# Designing a helical minibinder against a Streptomyces DUF6624 domain

This site poses a problem of mixed chemistry. Its helices present a greasy patch of tryptophan, aliphatic side chains and alanines, interspersed with acidic and basic groups. A binder has to cover the nonpolar surface without stranding those charges.

The target is a DUF6624 domain-containing protein from Streptomyces, and the starting design is a 69-residue minibinder. Every structure and outcome described here is computed, and none is measured.

Target sequence: MSAVDADNVAWLQKVIEHLGWPGHTCVGMEAARAAWLIAQHADEHREFQERALVLLRAAVEAGEAESWQLAYLTDRCLIRWQESQLYGTQYRGAPLPIAEVEGLDERRAAVGLEPHAEYDARMRAL

Starting design: KSSLRELLEESEEFMKRMNENEEEEDEDEDDPDFRQRREIRKNLKFFYEYVVRKYEEEEEEEEEEEEEE

The binder's first helix runs along target Asp7, Trp11, Lys14 and His18. Its second reaches from target His41 across Ile38 and Ala31 to Leu19. Each round changes the binder and is compared with the running best, initially the starting design.

## Round 1: Phe14→Leu

Phe14→Leu is predicted to weaken binding. The binder's phenylalanine lies against target Asp7, Asn8 and Trp11, and with leucine no reliable bound arrangement emerges. A broad ring probably covers this surface better than a smaller, branched side chain.

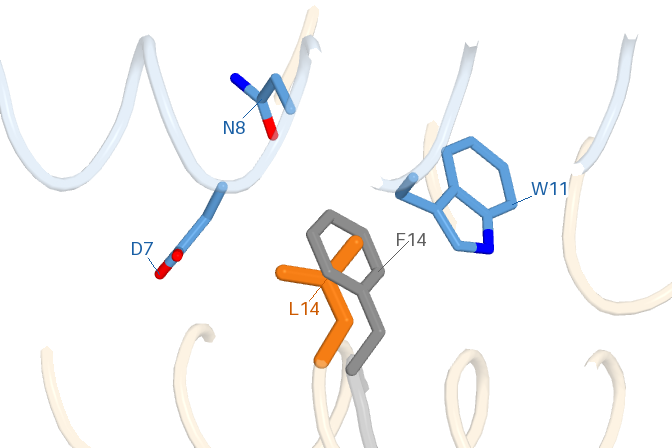
Phe14→Leu beside target Asp7, Asn8 and Trp11, with the old side chain gray, the new one orange and target residues blue. Throughout, dashed lines are the polar contacts of just the one model drawn; the description keeps to bonds found in a majority of the models.

## Round 2: Ile40→Phe

Ile40→Phe is expected to leave binding about the same. The ring keeps isoleucine's contacts with target Leu37 and Ile38 and adds Ala34. However, binder Gln36 loses its hydrogen bond to target His41, and binder Glu39 its salt bridge to target Arg33. Gains and losses may cancel, and isoleucine stays.

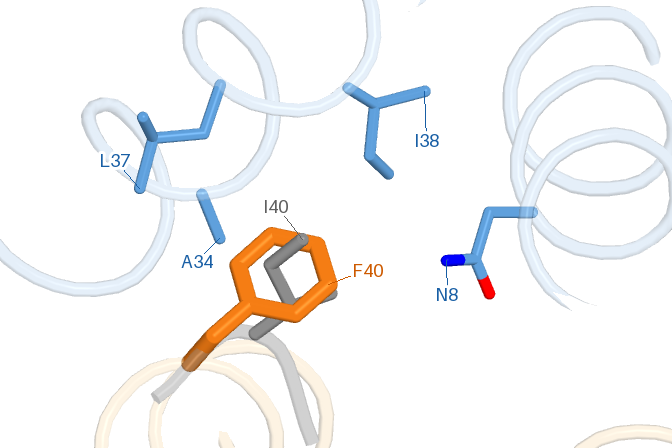
Ile40→Phe near target Ala34, Leu37 and Ile38.

## Round 3: Tyr50→Ile

With Tyr50→Ile, the design is expected to be a weaker binder. Tyrosine spans target Leu19, Cys26 and Val27, a stretch that the shorter isoleucine may be unable to cover. The variant's placement is too uncertain to confirm this.

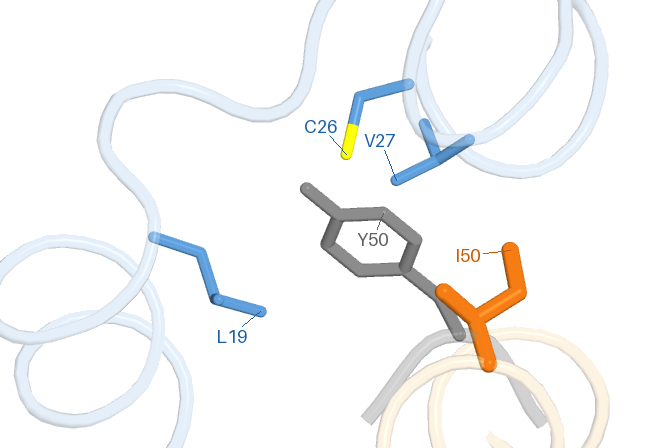
Tyr50→Ile with target Leu19, Cys26 and Val27.

## Round 4: Asn43→Val + Tyr48→Leu

Asn43→Val + Tyr48→Leu is predicted to weaken binding greatly. Beforehand, the asparagine rests on target Glu30 and Ala34, while the tyrosine only grazes target Trp11. The variant has no dependable bound model, and the two changes cannot be judged separately.

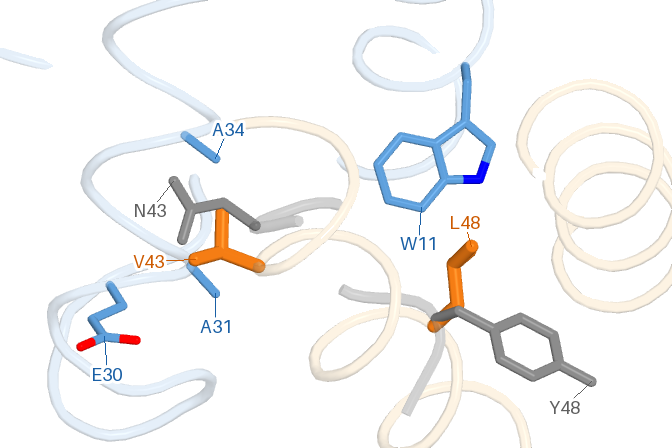
Asn43→Val + Tyr48→Leu with target Trp11, Glu30, Ala31 and Ala34.

## Round 5: Leu7→Asn

Leu7→Asn gives what is expected to be a much weaker binder. Leucine nestles among target Lys14, Val15, His18 and Leu19, whereas the asparagine variant cannot be placed with confidence. A polar amide is probably costly to bury against these largely nonpolar surfaces.

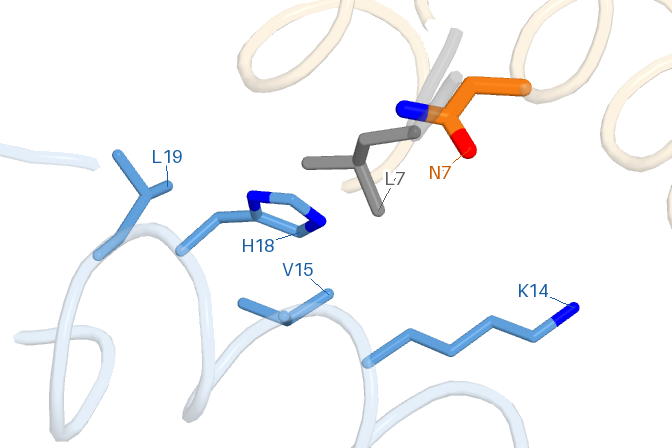
Leu7→Asn amid target Lys14, Val15, His18 and Leu19.

## Round 6: Leu44→Glu

Leu44→Glu is predicted to weaken binding. The leucine sits between target Trp11 and Ile38, neither of which can neutralize a carboxylate. Burying a charge is the likely penalty, although the variant yields no trustworthy pose to inspect.

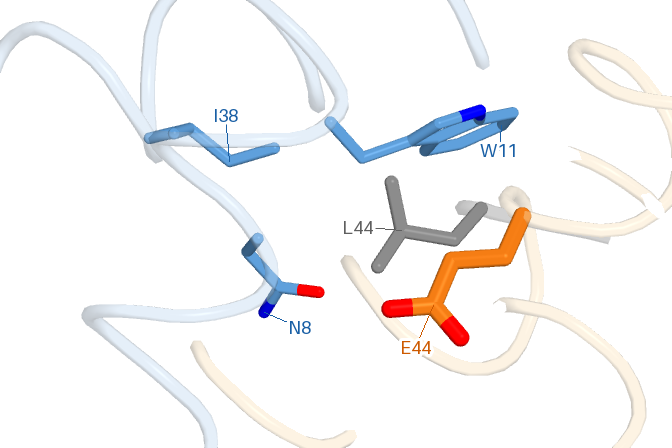
Leu44→Glu near target Asn8, Trp11 and Ile38.

## Round 7: Leu7→Tyr

For Leu7→Tyr, the prediction is far weaker binding. The model no longer settles on a position for the binder. Tyrosine may be too bulky for the hollow that leucine fills by target Val15 and Leu19, or its hydroxyl may lack a partner.

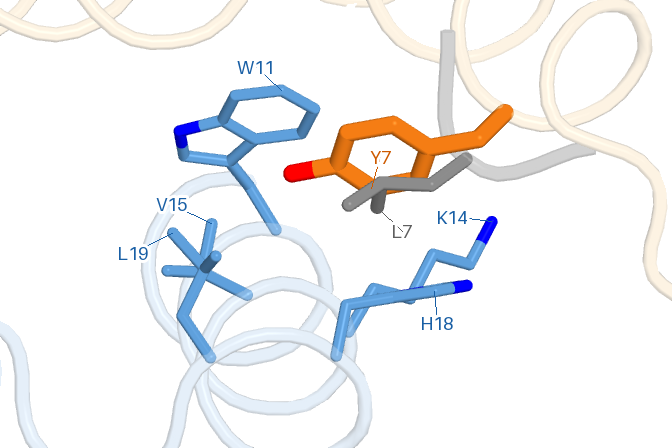
Leu7→Tyr with target Trp11, Lys14, Val15, His18 and Leu19.

## Round 8: Phe46→Lys

Phe46→Lys is predicted to strengthen binding. Phenylalanine leans on target Glu30 and Ala31; lysine keeps the alanine contact and forms a salt bridge with the glutamate. Matching that charge apparently outweighs losses elsewhere, including the bridge from binder Glu39 to target Arg33. This design becomes the running best.

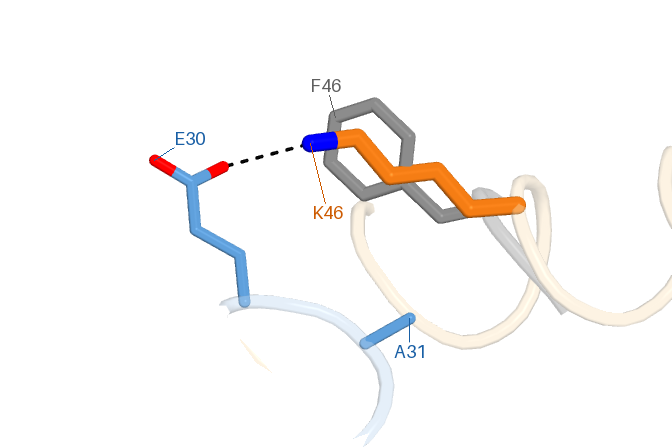
Phe46→Lys beside target Glu30 and Ala31.

## Round 9: Leu7→Phe

Leu7→Phe is expected to make a far weaker binder. Leucine's seat among target Lys14, Val15, His18 and Leu19 gives way to an unresolved complex. Since phenylalanine has no hydroxyl, ring size or shape is the likelier problem for both aromatics.

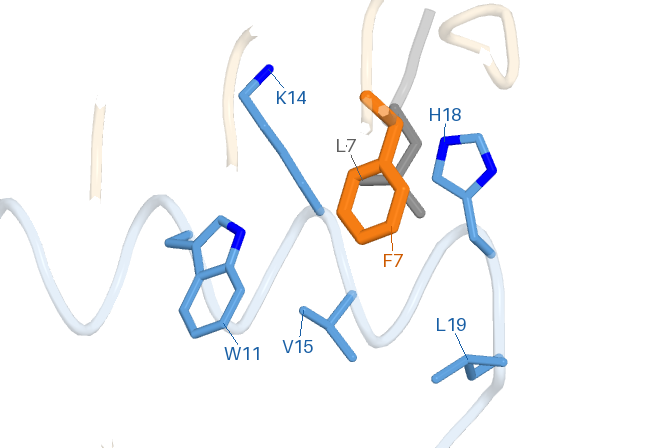
Leu7→Phe with target Trp11, Lys14, Val15, His18 and Leu19.

## Round 10: Lys42→Arg

Lys42→Arg leaves predicted binding essentially unchanged. Neither side chain touches the target consistently, and both are positive. Binder Glu39 regains target Arg33 and binder Leu44 reaches target Asn8, but without evident benefit, so lysine stays.

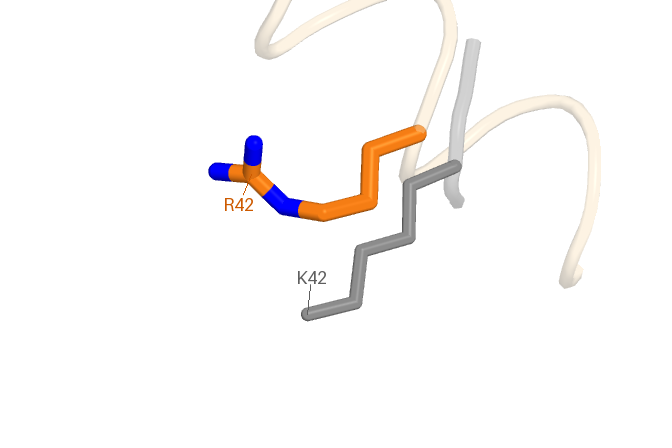
Lys42→Arg, with no target residue near enough to draw.

## Round 11: Leu7→Ile

Leu7→Ile is predicted to weaken binding. Isoleucine still meets target Lys14 and His18 but misses Val15 and Leu19, and binder Ser3 loses its backbone hydrogen bond to target His18. The isomers are similarly greasy, so branching closer to the backbone probably spoils the fit.

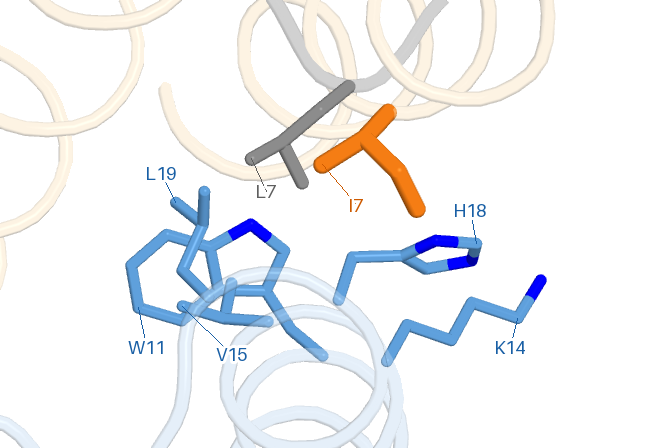
Leu7→Ile with target Trp11, Lys14, Val15, His18 and Leu19.

## Round 12: Lys46→Gln

The Lys46→Gln variant is expected to be a weaker binder. Glutamine keeps touching target Ala31 and adds a hydrogen bond to its backbone, but gives up the salt bridge to target Glu30. Together with round 8, this suggests that positive charge is what helps here.

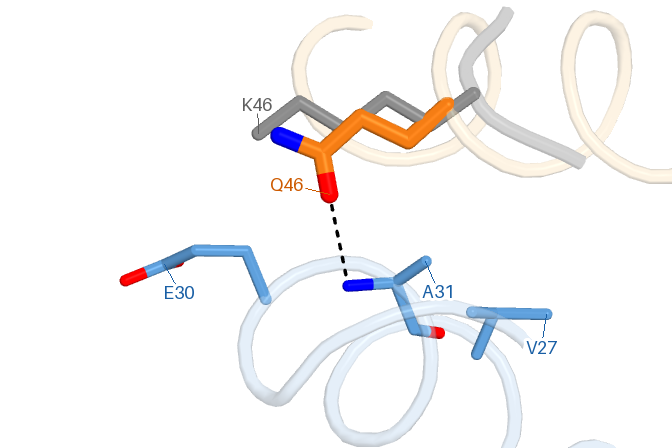
Lys46→Gln near target Val27, Glu30 and Ala31.

## Round 13: Asn43→Gly

Asn43→Gly is predicted to strengthen binding greatly. Asparagine presses on target Glu30, Ala31 and Ala34, which glycine merely brushes. Binder Lys42 takes over the Glu30 salt bridge as Lys46 lets go, and binder Glu39 again pairs with target Arg33.

Glycine normally costs helix stability, but removing the side chain may let this helix settle closer to the target's alanines. The change joins Lys46 in the running best.

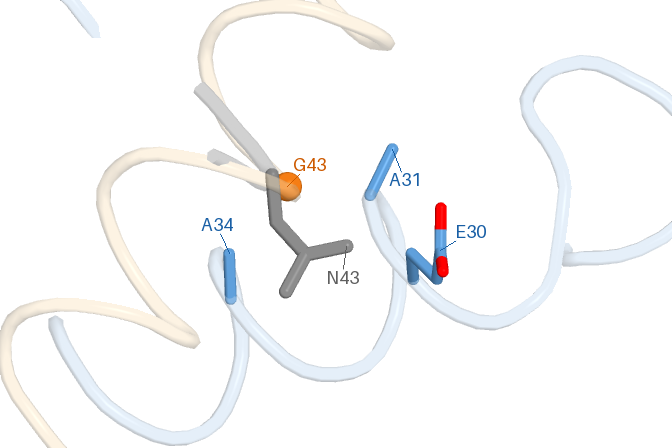
Asn43→Gly facing target Glu30, Ala31 and Ala34.

## Round 14: Phe14→Leu + Phe47→Arg

Phe14→Leu + Phe47→Arg is expected to yield a much weaker binder. Binder Phe14 covers target Asp7, Asn8 and Trp11, while binder Phe47 occupies a pocket of target Trp11, Leu12, Val15, Pro22, Val27 and Ala31. No credible pose remains afterward. Arginine's charge plausibly conflicts with that pocket, but leucine at 14 is already unfavorable alone, so the blame cannot be divided.

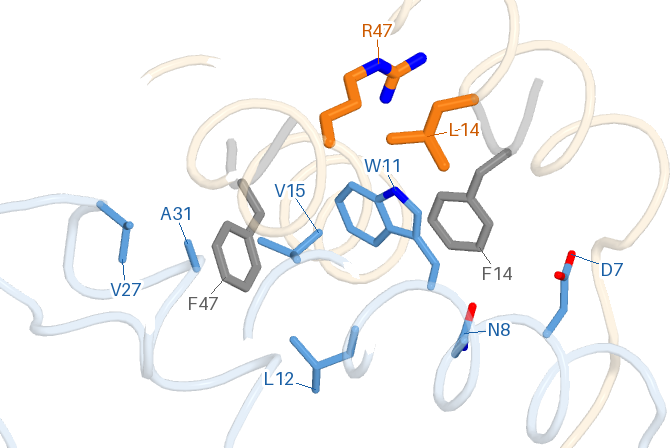
Phe14→Leu + Phe47→Arg laid onto the earlier design's pose, with target Asp7, Asn8, Trp11, Leu12, Val15, Val27 and Ala31.

## Round 15: Ser3→Pro + Tyr48→Phe

Ser3→Pro + Tyr48→Phe is predicted to strengthen binding. Serine's backbone hydrogen bond to target His18 gives way to a glancing contact, and binder Leu4 leaves target Leu19. Either ring at 48 only skims target Trp11. The contacts do not explain the gain, and neither change can be credited alone. Both enter the running best.

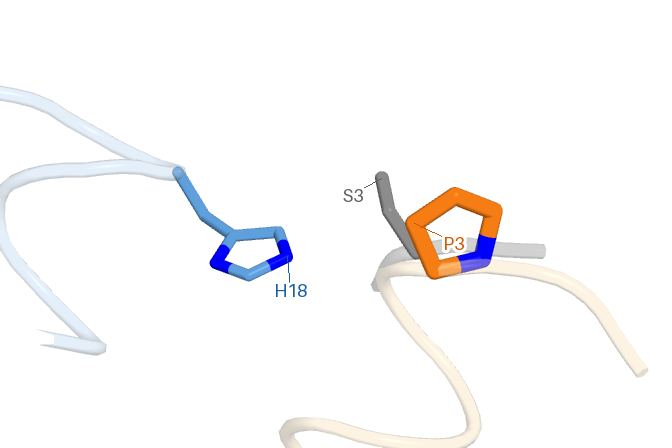
Ser3→Pro next to target His18.

## Round 16: Tyr50→Leu

Tyr50→Leu is predicted to weaken binding sharply. Leucine retains target Leu19 and Val27 but not Cys26. Binder Lys42 also loses target Glu30, and binder Phe47 trades target Val15 for Ala35. As with isoleucine, the shorter reach may leave this end of the helix poorly supported.

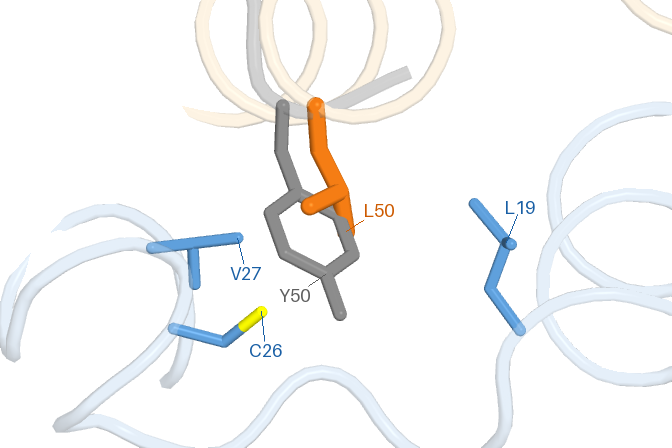
Tyr50→Leu with target Leu19, Cys26 and Val27.

## Round 17: Ile40→Thr + Lys54→Pro

With Ile40→Thr + Lys54→Pro, a far weaker binder is expected. Threonine keeps target Ile38 but drops Leu37, and proline abandons lysine's contact with target Leu19. The salt bridge from binder Glu10 to target Lys14 also disappears. Lost nonpolar coverage and a helix disturbed by proline are both plausible causes, and this round cannot separate them.

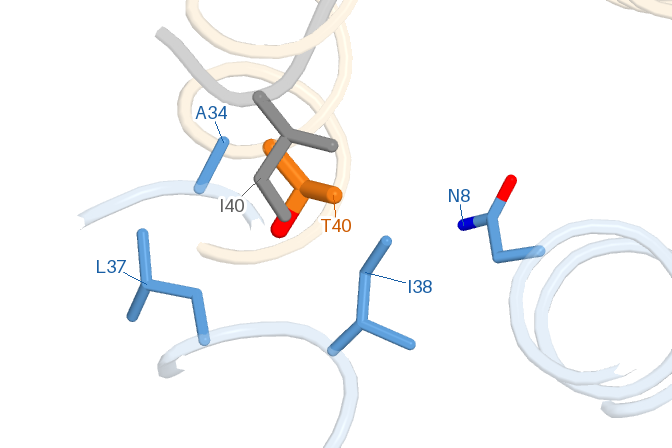
Ile40→Thr near target Asn8, Ala34, Leu37 and Ile38.

## Round 18: Phe47→Ile

Phe47→Ile is predicted to strengthen binding. Isoleucine gives up target Leu12 but holds Trp11, Val15, Pro22, Val27 and Ala31. Binder Met15 and Phe48 now close against target Trp11, although binder Val51 loses target Val15. A more compact hydrophobic side chain may let its neighbors draw in, and the change is carried into the running best.

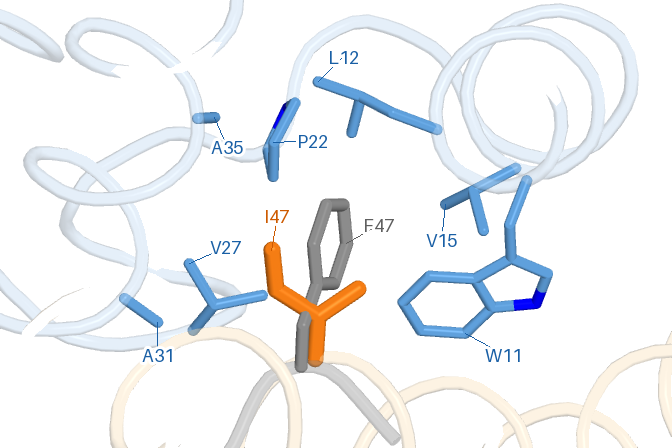
Phe47→Ile among target Trp11, Leu12, Val15, Pro22, Val27, Ala31 and Ala35.

## Round 19: Gly43→His

Gly43→His is expected to produce a much weaker binder. Histidine makes firmer contact than glycine with target Glu30 and Ala31, but binder Ile47 loses target Pro22 and Ala31, and binder Glu39 its bridge to target Arg33. The ring probably props the helices apart, so glycine stays.

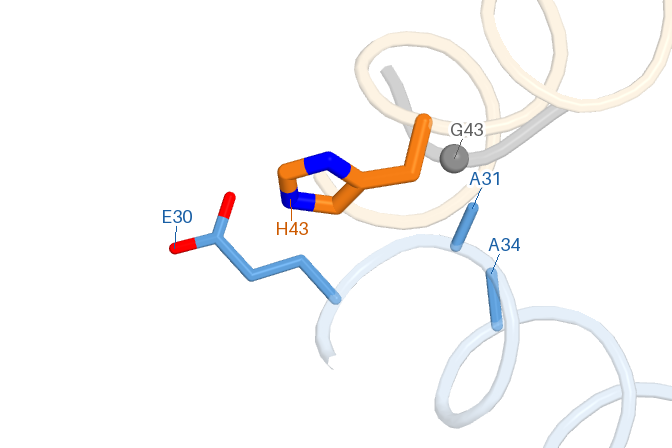
Gly43→His facing target Glu30, Ala31 and Ala34.

## The best design

The best design overall comes from round 18 and carries Ser3→Pro + Asn43→Gly + Phe46→Lys + Phe47→Ile + Tyr48→Phe. It has a confidently modelled interface and is expected to be a much stronger binder than the start. In this model, binder Lys46 again holds the salt bridge to target Glu30, and the backbone of binder Pro3 hydrogen-bonds to target His18.

Final sequence: KSPLRELLEESEEFMKRMNENEEEEDEDEDDPDFRQRREIRKGLKKIFEYVVRKYEEEEEEEEEEEEEE

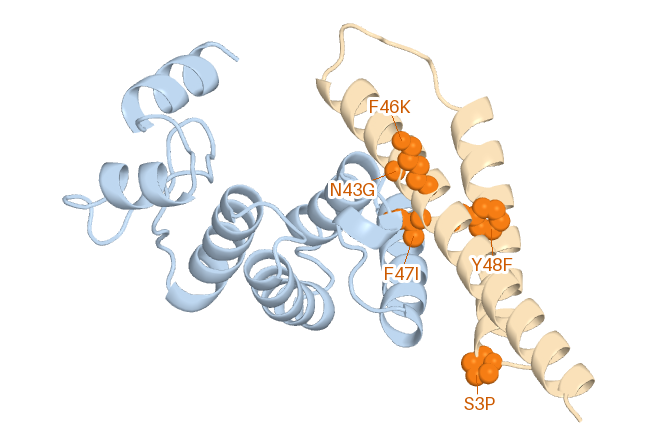
The final complex, with the target pale blue, the binder pale orange and side chains that differ from the start as orange spheres.

## What this target wants

The predictions favor a closely fitted nonpolar core around target Trp11, Val15 and Leu19. On the binder's first helix, that means leucine at 7, preferred over its isomer, an amide and aromatic rings, and phenylalanine over leucine at 14. On the second, they favor leucine at 44, compact isoleucine at 47 and the long ring of tyrosine at 50. Position 40 accepts isoleucine or phenylalanine about equally. Opposite target Ala31 and Ala34, they favor glycine at 43, apparently because it leaves room.

At the rim, the models favor a positive side chain near target Glu30, supplied by binder Lys46. Binder Glu10, Arg17 and Glu39 pair with target Lys14, Asp7 and Arg33 respectively, though those binder positions go untested. Binder Pro3 and Phe48 are supported only as a pair.

The predictions argue against polar or charged groups in the core, bulk at 7 or 43, and shorter aliphatic side chains at 14 or 50.